# Mutating a nanobody against a UPF0033 protein

The starting design is a 122-residue nanobody set against a largely helical face of its target, a UPF0033 domain-containing protein from Oscillospiraceae.

Target sequence: METIKVDARGLSCPQPVLLTMEALKQDAARYEILVDDHTAQQNVTRYLQKAGKTVTVSESGDSVTLSAE

Starting nanobody: QVQLQESGGGLVQAGGSLRLSCAVSGSVSSVLLVGWYRQAPGKQREFVASITNVGIIRYRDSVKGRFTISRDNAKNTVYLQMNSLKPEDTAVYYCNALPRDSDDVLDIEDYWGQGTQVTVSS

Folding the sequences together gives this model.
């Protein structure tokens, strides 16, 4: 089972959510979305939760990885 | 309300080229994301390429360098130029569009085309 990774850093809203929607059209065991903006983090998290995923947040520097299963 | 028209599929020999088109029409002011996906018999649907309304482009690794996605905003049409085709590229190719039809992006519904068959013979 593969992990689908999306780098959405540096993108203006709604681009991070759009790329997340794209990723979820593929079946995967796990998704990892990298963001560097609080609004993007909030909106991507809300979308992943709406899609039934459990979201885990991991921070590194000024970047945040949102992991969804 | 929104209609997708795919075209350009067909039968081609390995090494050949095809150009797929996805025309988006109907009651839509703009399209936020257009993506191409493909599905071969007995396999899961897989992502091929996408382009956003601001020109962010993504490709599946196995097609990078061979396929090119582009958009003609005047015609609301997205193209997938497929070069150096391999038998492994044989599939039904689907266009997916996410039109801007709500103020909240989480409420926007996407639309799928009917699919166009691409067959690459060896």
């Amino acid at each position: 089972m593969e992990t689908i990774k999306v780098d959405a850093r540096g993108l203006s809203c709604p681009q991070p959510v759009l790329l997340t929607m794209e990723a979820l059209k593929q079946d995967a065991a796990r998704y990892e979305i990298l963001v560097d903006d609080h609004t993007a983090q909030q909106n991507v998290t809300r979308y992943l939760q709406k899609a039934g995923k459990t979201v885990t947040v991991s921070e590194s520097g000024d970047s945040v990885t949102l992991s969804a299963e | 309300q929104v209609q997708l028209q795919e075209s350009g599929g067909g039968l081609v020999q390995a090494g050949g080229s095809l150009r797929l088109s996805c025309a988006v029409s109907g009651s839509v002011s703009s399209v936020l994301l257009v993506g191409w996906y493909r599905q071969a018999p007995g396999k899961q649907r897989e992502f091929v390429a996408s382009i956003t309304n601001v020109g962010i482009i993504r490709y599946r690794d196995s097609v990078k360098g061979r396929f090119t996605i582009s958009r003609d905003n005047a015609k609301n049409t997205v193209y997938l130029q497929m070069n150096s085709l391999k038998p492994e590229d044989t599939a039904v190719y689907y266009c997916n569009a996410l039109p801007r039809d709500s103020d909240d992006v989480l409420d926007i519904e996407d639309y799928w085309g009917q699919g166009t068959q691409v067959t690459v013979s060896s």

The nanobody's CDR1 and CDR2 loops cover the target helix bearing Gln15, Leu18, Leu19 and Glu22. Framework residues gather around the target's Lys25 and Gln26, while CDR3 stretches from Lys25 across Met21 to a second helix bearing Arg46, Tyr47 and Lys50.

Numbering runs sequentially along each chain, without an antibody scheme. Nothing here is measured in a lab: every structure and outcome is a computer prediction. Each design builds on the running best, initially the starting nanobody.

## N96S and L98F

My guess from the prediction is that N96S with L98F greatly weakens binding. In CDR3, Asn96 rests against the target's Lys25 and Leu98 against Met21. The mutant cannot be placed reliably, so its contacts offer no explanation, and both mutations are dropped.

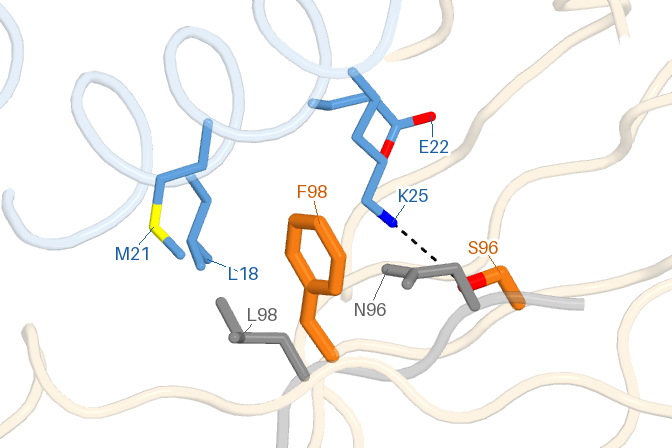
N96S and L98F, with old side chains in gray, new ones in orange and the target's Leu18, Met21, Glu22 and Lys25 in blue. In every panel, a dashed line is a polar contact in that particular model; the text follows the consensus of the predictions, so the two can differ.

## N96E and V105W

The N96E and V105W variant's predicted grip is looser than before. Glu96 adds a salt bridge to the target's Lys25. Further along CDR3, Val105 touches the target's Pro14 and Val17, whereas tryptophan keeps only Pro14. The large ring may fit poorly, though the pairing prevents assigning blame. Neither is kept.

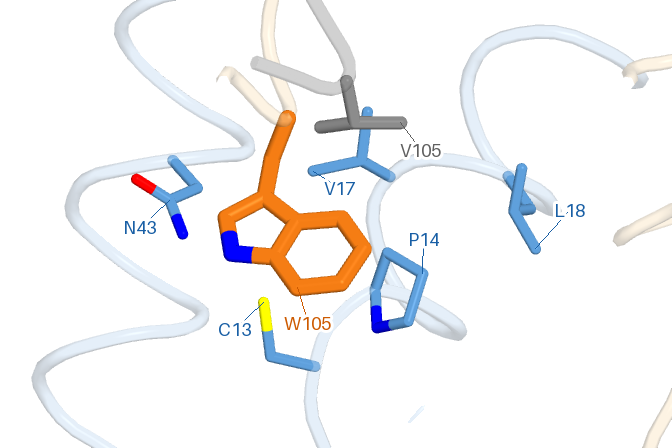
V105W beside the target's Pro14, Val17, Leu18 and Asn43.

## L33I and I56F

With L33I and I56F on the binder, predicted affinity falls relative to the running best. In CDR1, Ile33 retains leucine's contact with the target's Leu18 and adds Glu22. In CDR2, Phe56 stays on the target's Leu11 but trades Gln15 for Leu19. Both swaps remain hydrophobic, so shape may be the problem. The starting design stands.

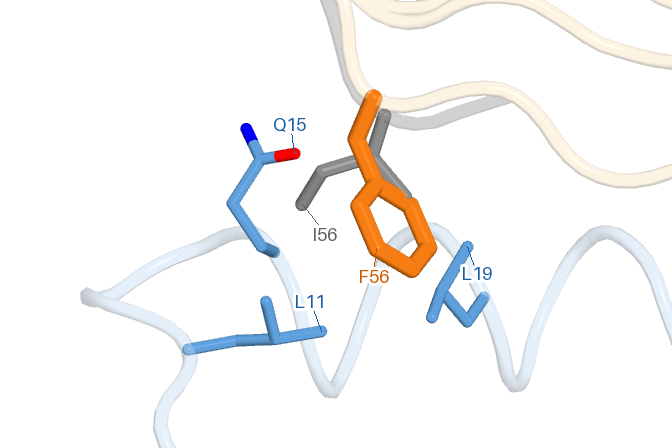
I56F among the target's Leu11, Gln15 and Leu19.

## L33M and P99A

Following L33M and P99A, modelled affinity increases. Met33 lies against the target's Leu18 as leucine did, and CDR3 position 99 makes no lasting contact either way. The binder's Leu98 and Ile108 now reach Leu18 too, although its Asp107 loses a salt bridge to the target's Lys50. Flexible methionine or the removal of proline may let the loops settle closer. Both mutations enter the running best.

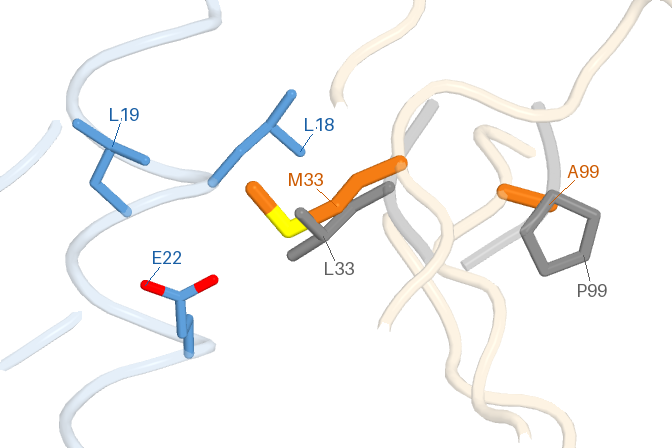
L33M and P99A, shown with the target's Leu18, Leu19 and Glu22.

## S50A

I expect S50A to weaken binding. The CDR2 serine hydrogen-bonds to the target's Glu22, and alanine, lacking the hydroxyl, loses touch with the target. This single mutation suggests that Glu22's carboxylate benefits from a polar partner here. Ser50 stays.

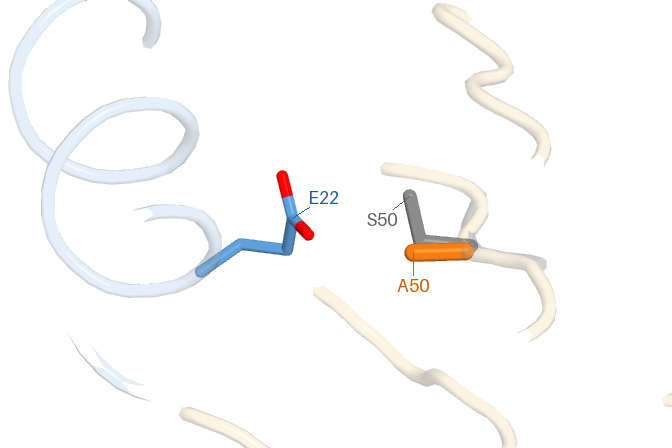
S50A next to the target's Glu22.

## V54A

The V54A variant's computed grip is about as tight as before. Val54 in CDR2 leans on the target's Gln15, which the smaller alanine only grazes. That contact apparently contributes little, and the running best keeps its valine.

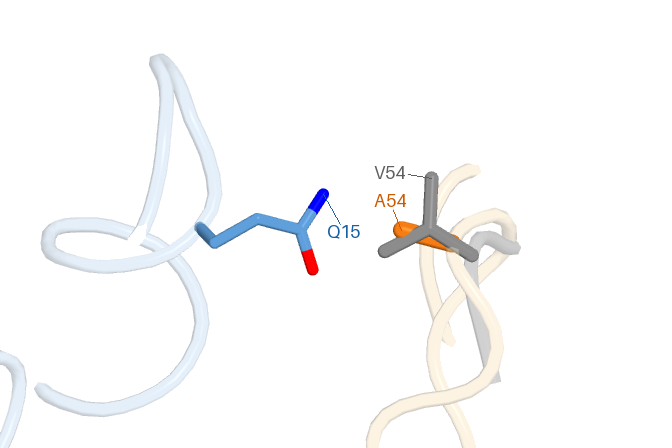
V54A next to the target's Gln15.

## D101S and I108T

With D101S and I108T in CDR3, predicted affinity rises above the running best. Position 101 has no persistent target contact with either residue. Thr108 keeps isoleucine's contact with the target's Met21 but gives up Leu18, while the binder's Met33 gains Glu22. These contacts do not explain the gain, though removing a charge from an acidic loop might help. Both mutations carry forward.

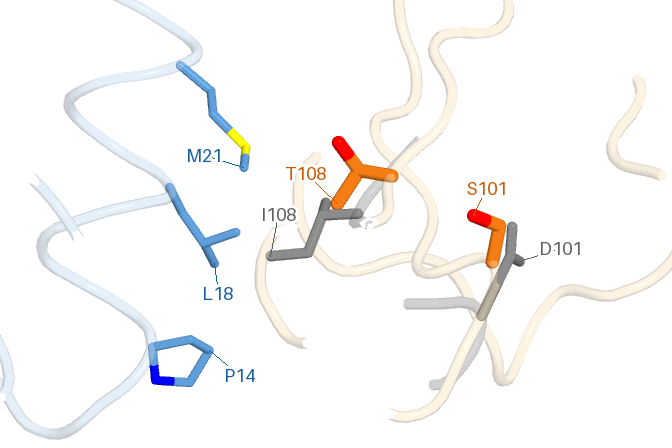
D101S and I108T, shown with the target's Pro14, Leu18 and Met21.

## S102G

Modelled affinity increases following S102G. Neither serine nor glycine at this CDR3 position engages the target, so the effect is presumably indirect. Glycine allows backbone angles that other residues resist, which may help the loop seat itself. The binder's Val105 gains the target's Asn43, its Trp112 gains Lys25, and its Phe47 forms a backbone hydrogen bond to Gln26. Gly102 joins the running best.

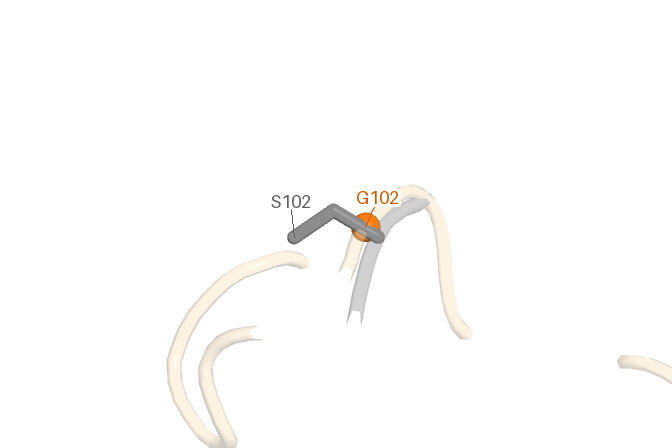
S102G, with no target residue near enough to draw.

## D103P and T108I

My guess from the model is that D103P with T108I leaves binding about the same. Position 103 stays clear of the target, and isoleucine at 108 meets the target's Met21 just as threonine does. The binder's Leu106 picks up Val17 on the target, to no evident benefit. Neither mutation is adopted.

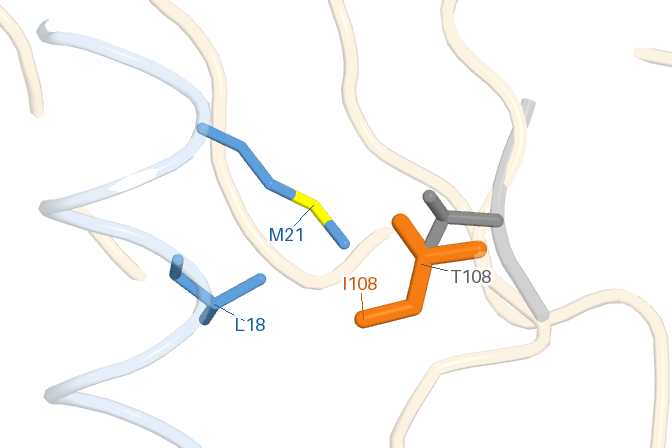
T108I beside the target's Leu18 and Met21.

## M33R and S101D

The M33R and S101D variant's predicted grip is far looser. Arg33 forms a salt bridge with the target's Glu22 and a hydrogen bond to Gln15, but abandons methionine's contact with Leu18. The binder's Thr52 also loses its hydrogen bond to Gln15. Arginine may be displacing better interactions, although the restored Asp101, still away from the target, could share the cost. Both are discarded.

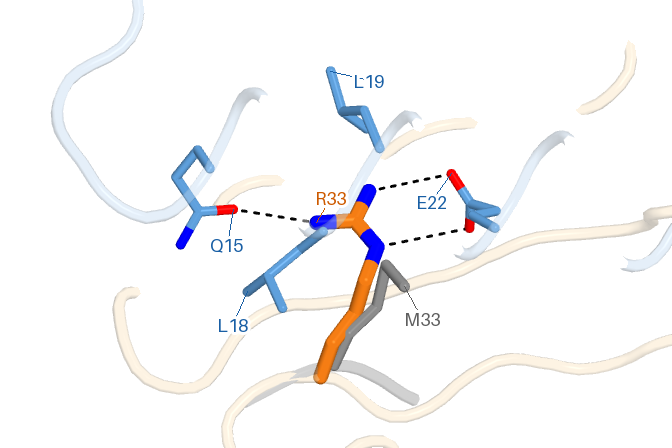
M33R among the target's Gln15, Leu18, Leu19 and Glu22.

## I56M and D104A

With I56M and D104A on the binder, computed affinity decreases. Met56 keeps isoleucine's contacts with the target's Leu11 and Gln15 and adds Leu19. In CDR3, alanine removes Asp104's salt bridge to the target's Arg46, and neighboring Val105 slips off Pro14 and Asn43. A lost anchor for the loop is a plausible cause, though untested alone. The running best holds.

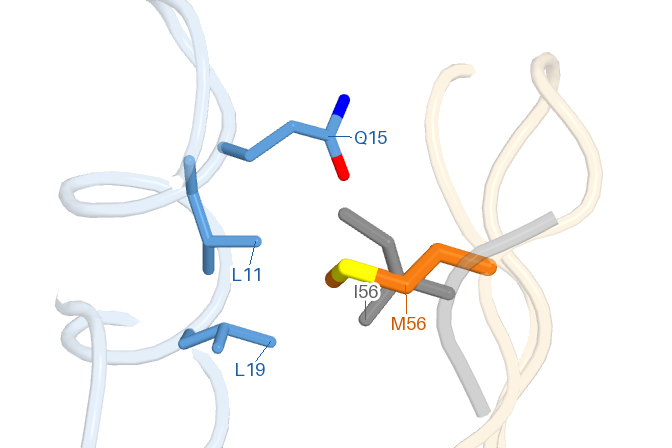
I56M among the target's Leu11, Gln15 and Leu19.

## T52L and L106W

Following T52L and L106W, predicted affinity drops sharply. Leucine cannot make the hydrogen bond from CDR2's Thr52 to the target's Gln15, and turns to Leu19. In CDR3, Trp106 keeps leucine's contacts with the target's Arg46 and Tyr47 and spreads onto Val17 and Asn43, but the Asp104 salt bridge disappears. The broader coverage may come at the price of useful polar bonds. Neither mutation stays.

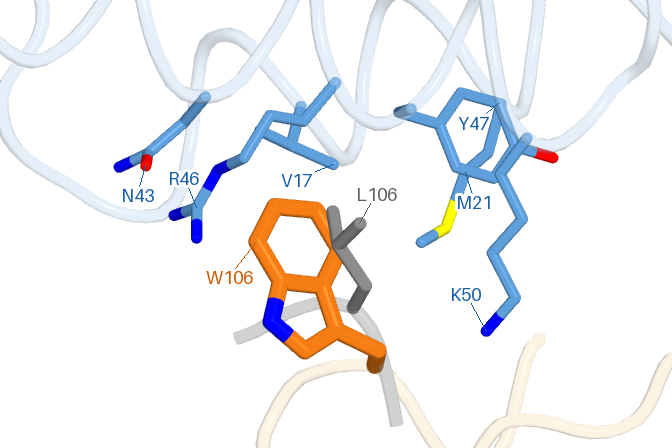
L106W amid the target's Val17, Asn43, Arg46 and Tyr47.

## I56Q and L106D

I expect I56Q with L106D to weaken binding greatly. Gln56 only brushes the target's Leu11 and Gln15, where isoleucine sat snugly. Asp106 exchanges leucine's packing against the target's Arg46 and Tyr47 for salt bridges to Arg46 and Lys50. Such charge pairs must compete with water and may not repay the lost hydrophobic contact. Both mutations are set aside.

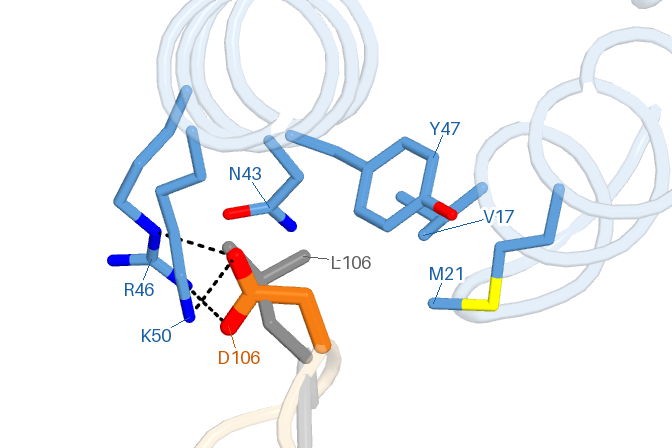
L106D near the target's Arg46, Tyr47 and Lys50.

## L32I and L106D

The L32I and L106D variant's modelled grip is much looser than the running best's. In CDR1, Ile32 hardly reaches the target's Leu18, which leucine rests against. Asp106 touches the target's Tyr47 and pairs with Lys50, while the binder's Thr52 and Val54 leave Gln15. A second large predicted loss with Asp106 casts suspicion on it, without isolating it. The pair is dropped.

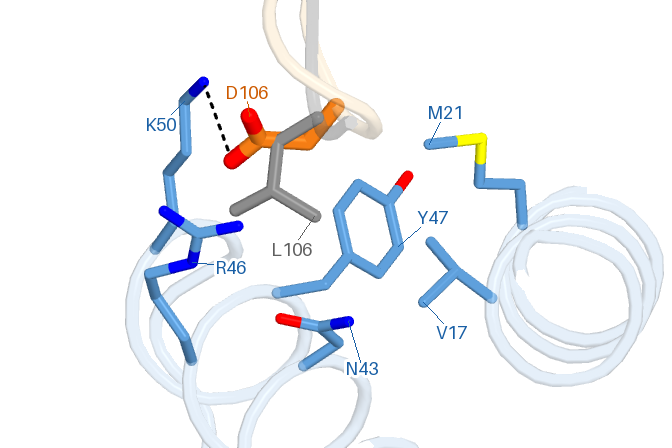
L106D with the target's Val17, Arg46, Tyr47 and Lys50.

## D103Y and L106F

With D103Y and L106F, predicted affinity is lower than the running best's. Tyr103, like aspartate, stays off the target. Phe106 retains the target's Arg46 and Tyr47 and adds Val17, but the binder's Met33 loses Leu18 and its Ile56 loses Gln15. As with tryptophan, a bulky ring may shift the rest of the interface. Neither is retained.

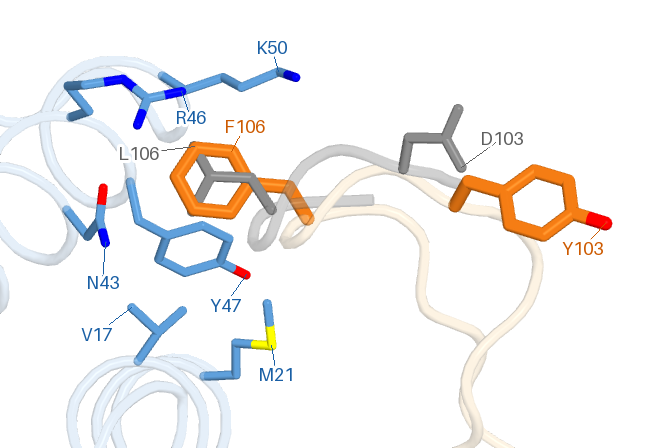
D103Y and L106F, shown with the target's Val17, Arg46 and Tyr47.

## R58Y and D104Q

Computed affinity falls steeply following R58Y and D104Q. In CDR2, Tyr58 keeps arginine's contact with the target's Leu19 and hydrogen-bonds to the backbone of Asp7, but forfeits the salt bridge to Glu22. Gln104 likewise gives up the bridge to the target's Arg46. Losing charge pairing at both sites probably explains the fall, in unknown shares. The running best is unchanged.

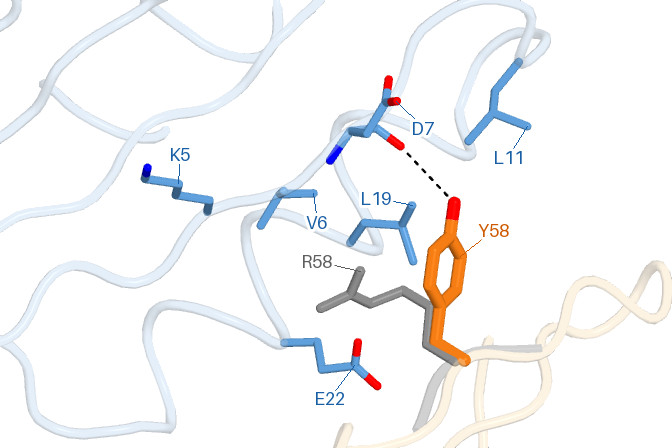
R58Y near the target's Asp7, Leu19 and Glu22.

## T108I

My guess from the prediction is that T108I alone leaves binding essentially unchanged. Both side chains are branched near the backbone, and both touch the target's Met21. This hints that the earlier gain from D101S with I108T owed more to D101S, although the loop has since acquired Gly102. Thr108 remains.

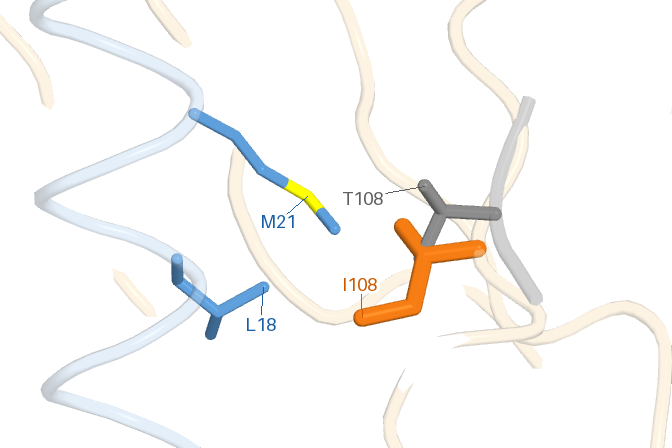
T108I alongside the target's Leu18 and Met21.

## S50P and D110E

The S50P and D110E variant's predicted grip is far looser than before. Pro50 touches the target's Glu22 but lacks serine's hydrogen bond, while CDR3's Glu110 preserves aspartate's salt bridge to the target's Lys25. Given the S50A result, proline is the likelier cause, and it may also strain the backbone. Both are left out.

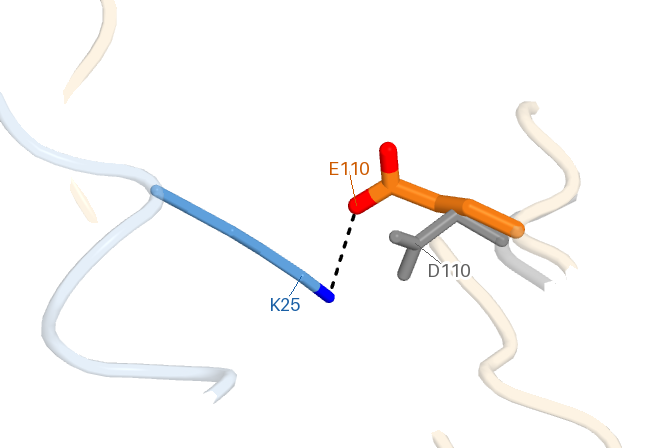
D110E next to the target's Lys25.

## The best design

The best design overall carries L33M, P99A, D101S, S102G and I108T. It is predicted to bind far better than the starting nanobody, with a confidently modelled interface.

Final nanobody: QVQLQESGGGLVQAGGSLRLSCAVSGSVSSVLMVGWYRQAPGKQREFVASITNVGIIRYRDSVKGRFTISRDNAKNTVYLQMNSLKPEDTAVYYCNALARSGDDVLDTEDYWGQGTQVTVSS

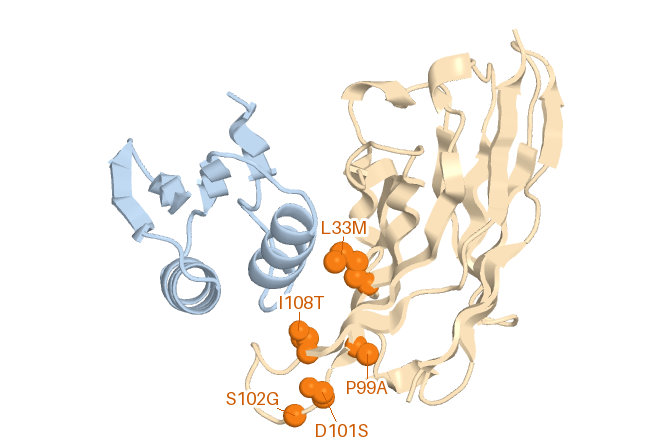
The final complex, with the target in pale blue, the binder in pale orange and the mutated side chains as orange spheres.

## What this target wants

The predictions favor a binder that covers the target's Leu18 and Met21 with nonaromatic hydrophobic side chains, here Leu32, Met33 and Leu98. They also favor Ile56 against the target's Leu11, Val105 against Pro14, and Leu106 against Arg46 and Tyr47. These preferences are tentative, since they come from paired mutations.

The favored polar partners are Ser50 and Arg58 for the target's Glu22, Thr52 for Gln15, and Asp104 for Arg46, with Ser50 the best supported. The binder's Tyr37, Asn96, Asp110 and Trp112 surround the target's Lys25. Binder positions 54 and 108 look tolerant, and small, uncharged residues are favored at 99, 101 and 102, away from the target, most clearly glycine at 102.

The predictions argue against aromatic rings at binder positions 56, 98, 105 and 106, against removing the partners of the target's Glu22 and Arg46, and against trading hydrophobic contact at binder positions 33 and 106 for new salt bridges.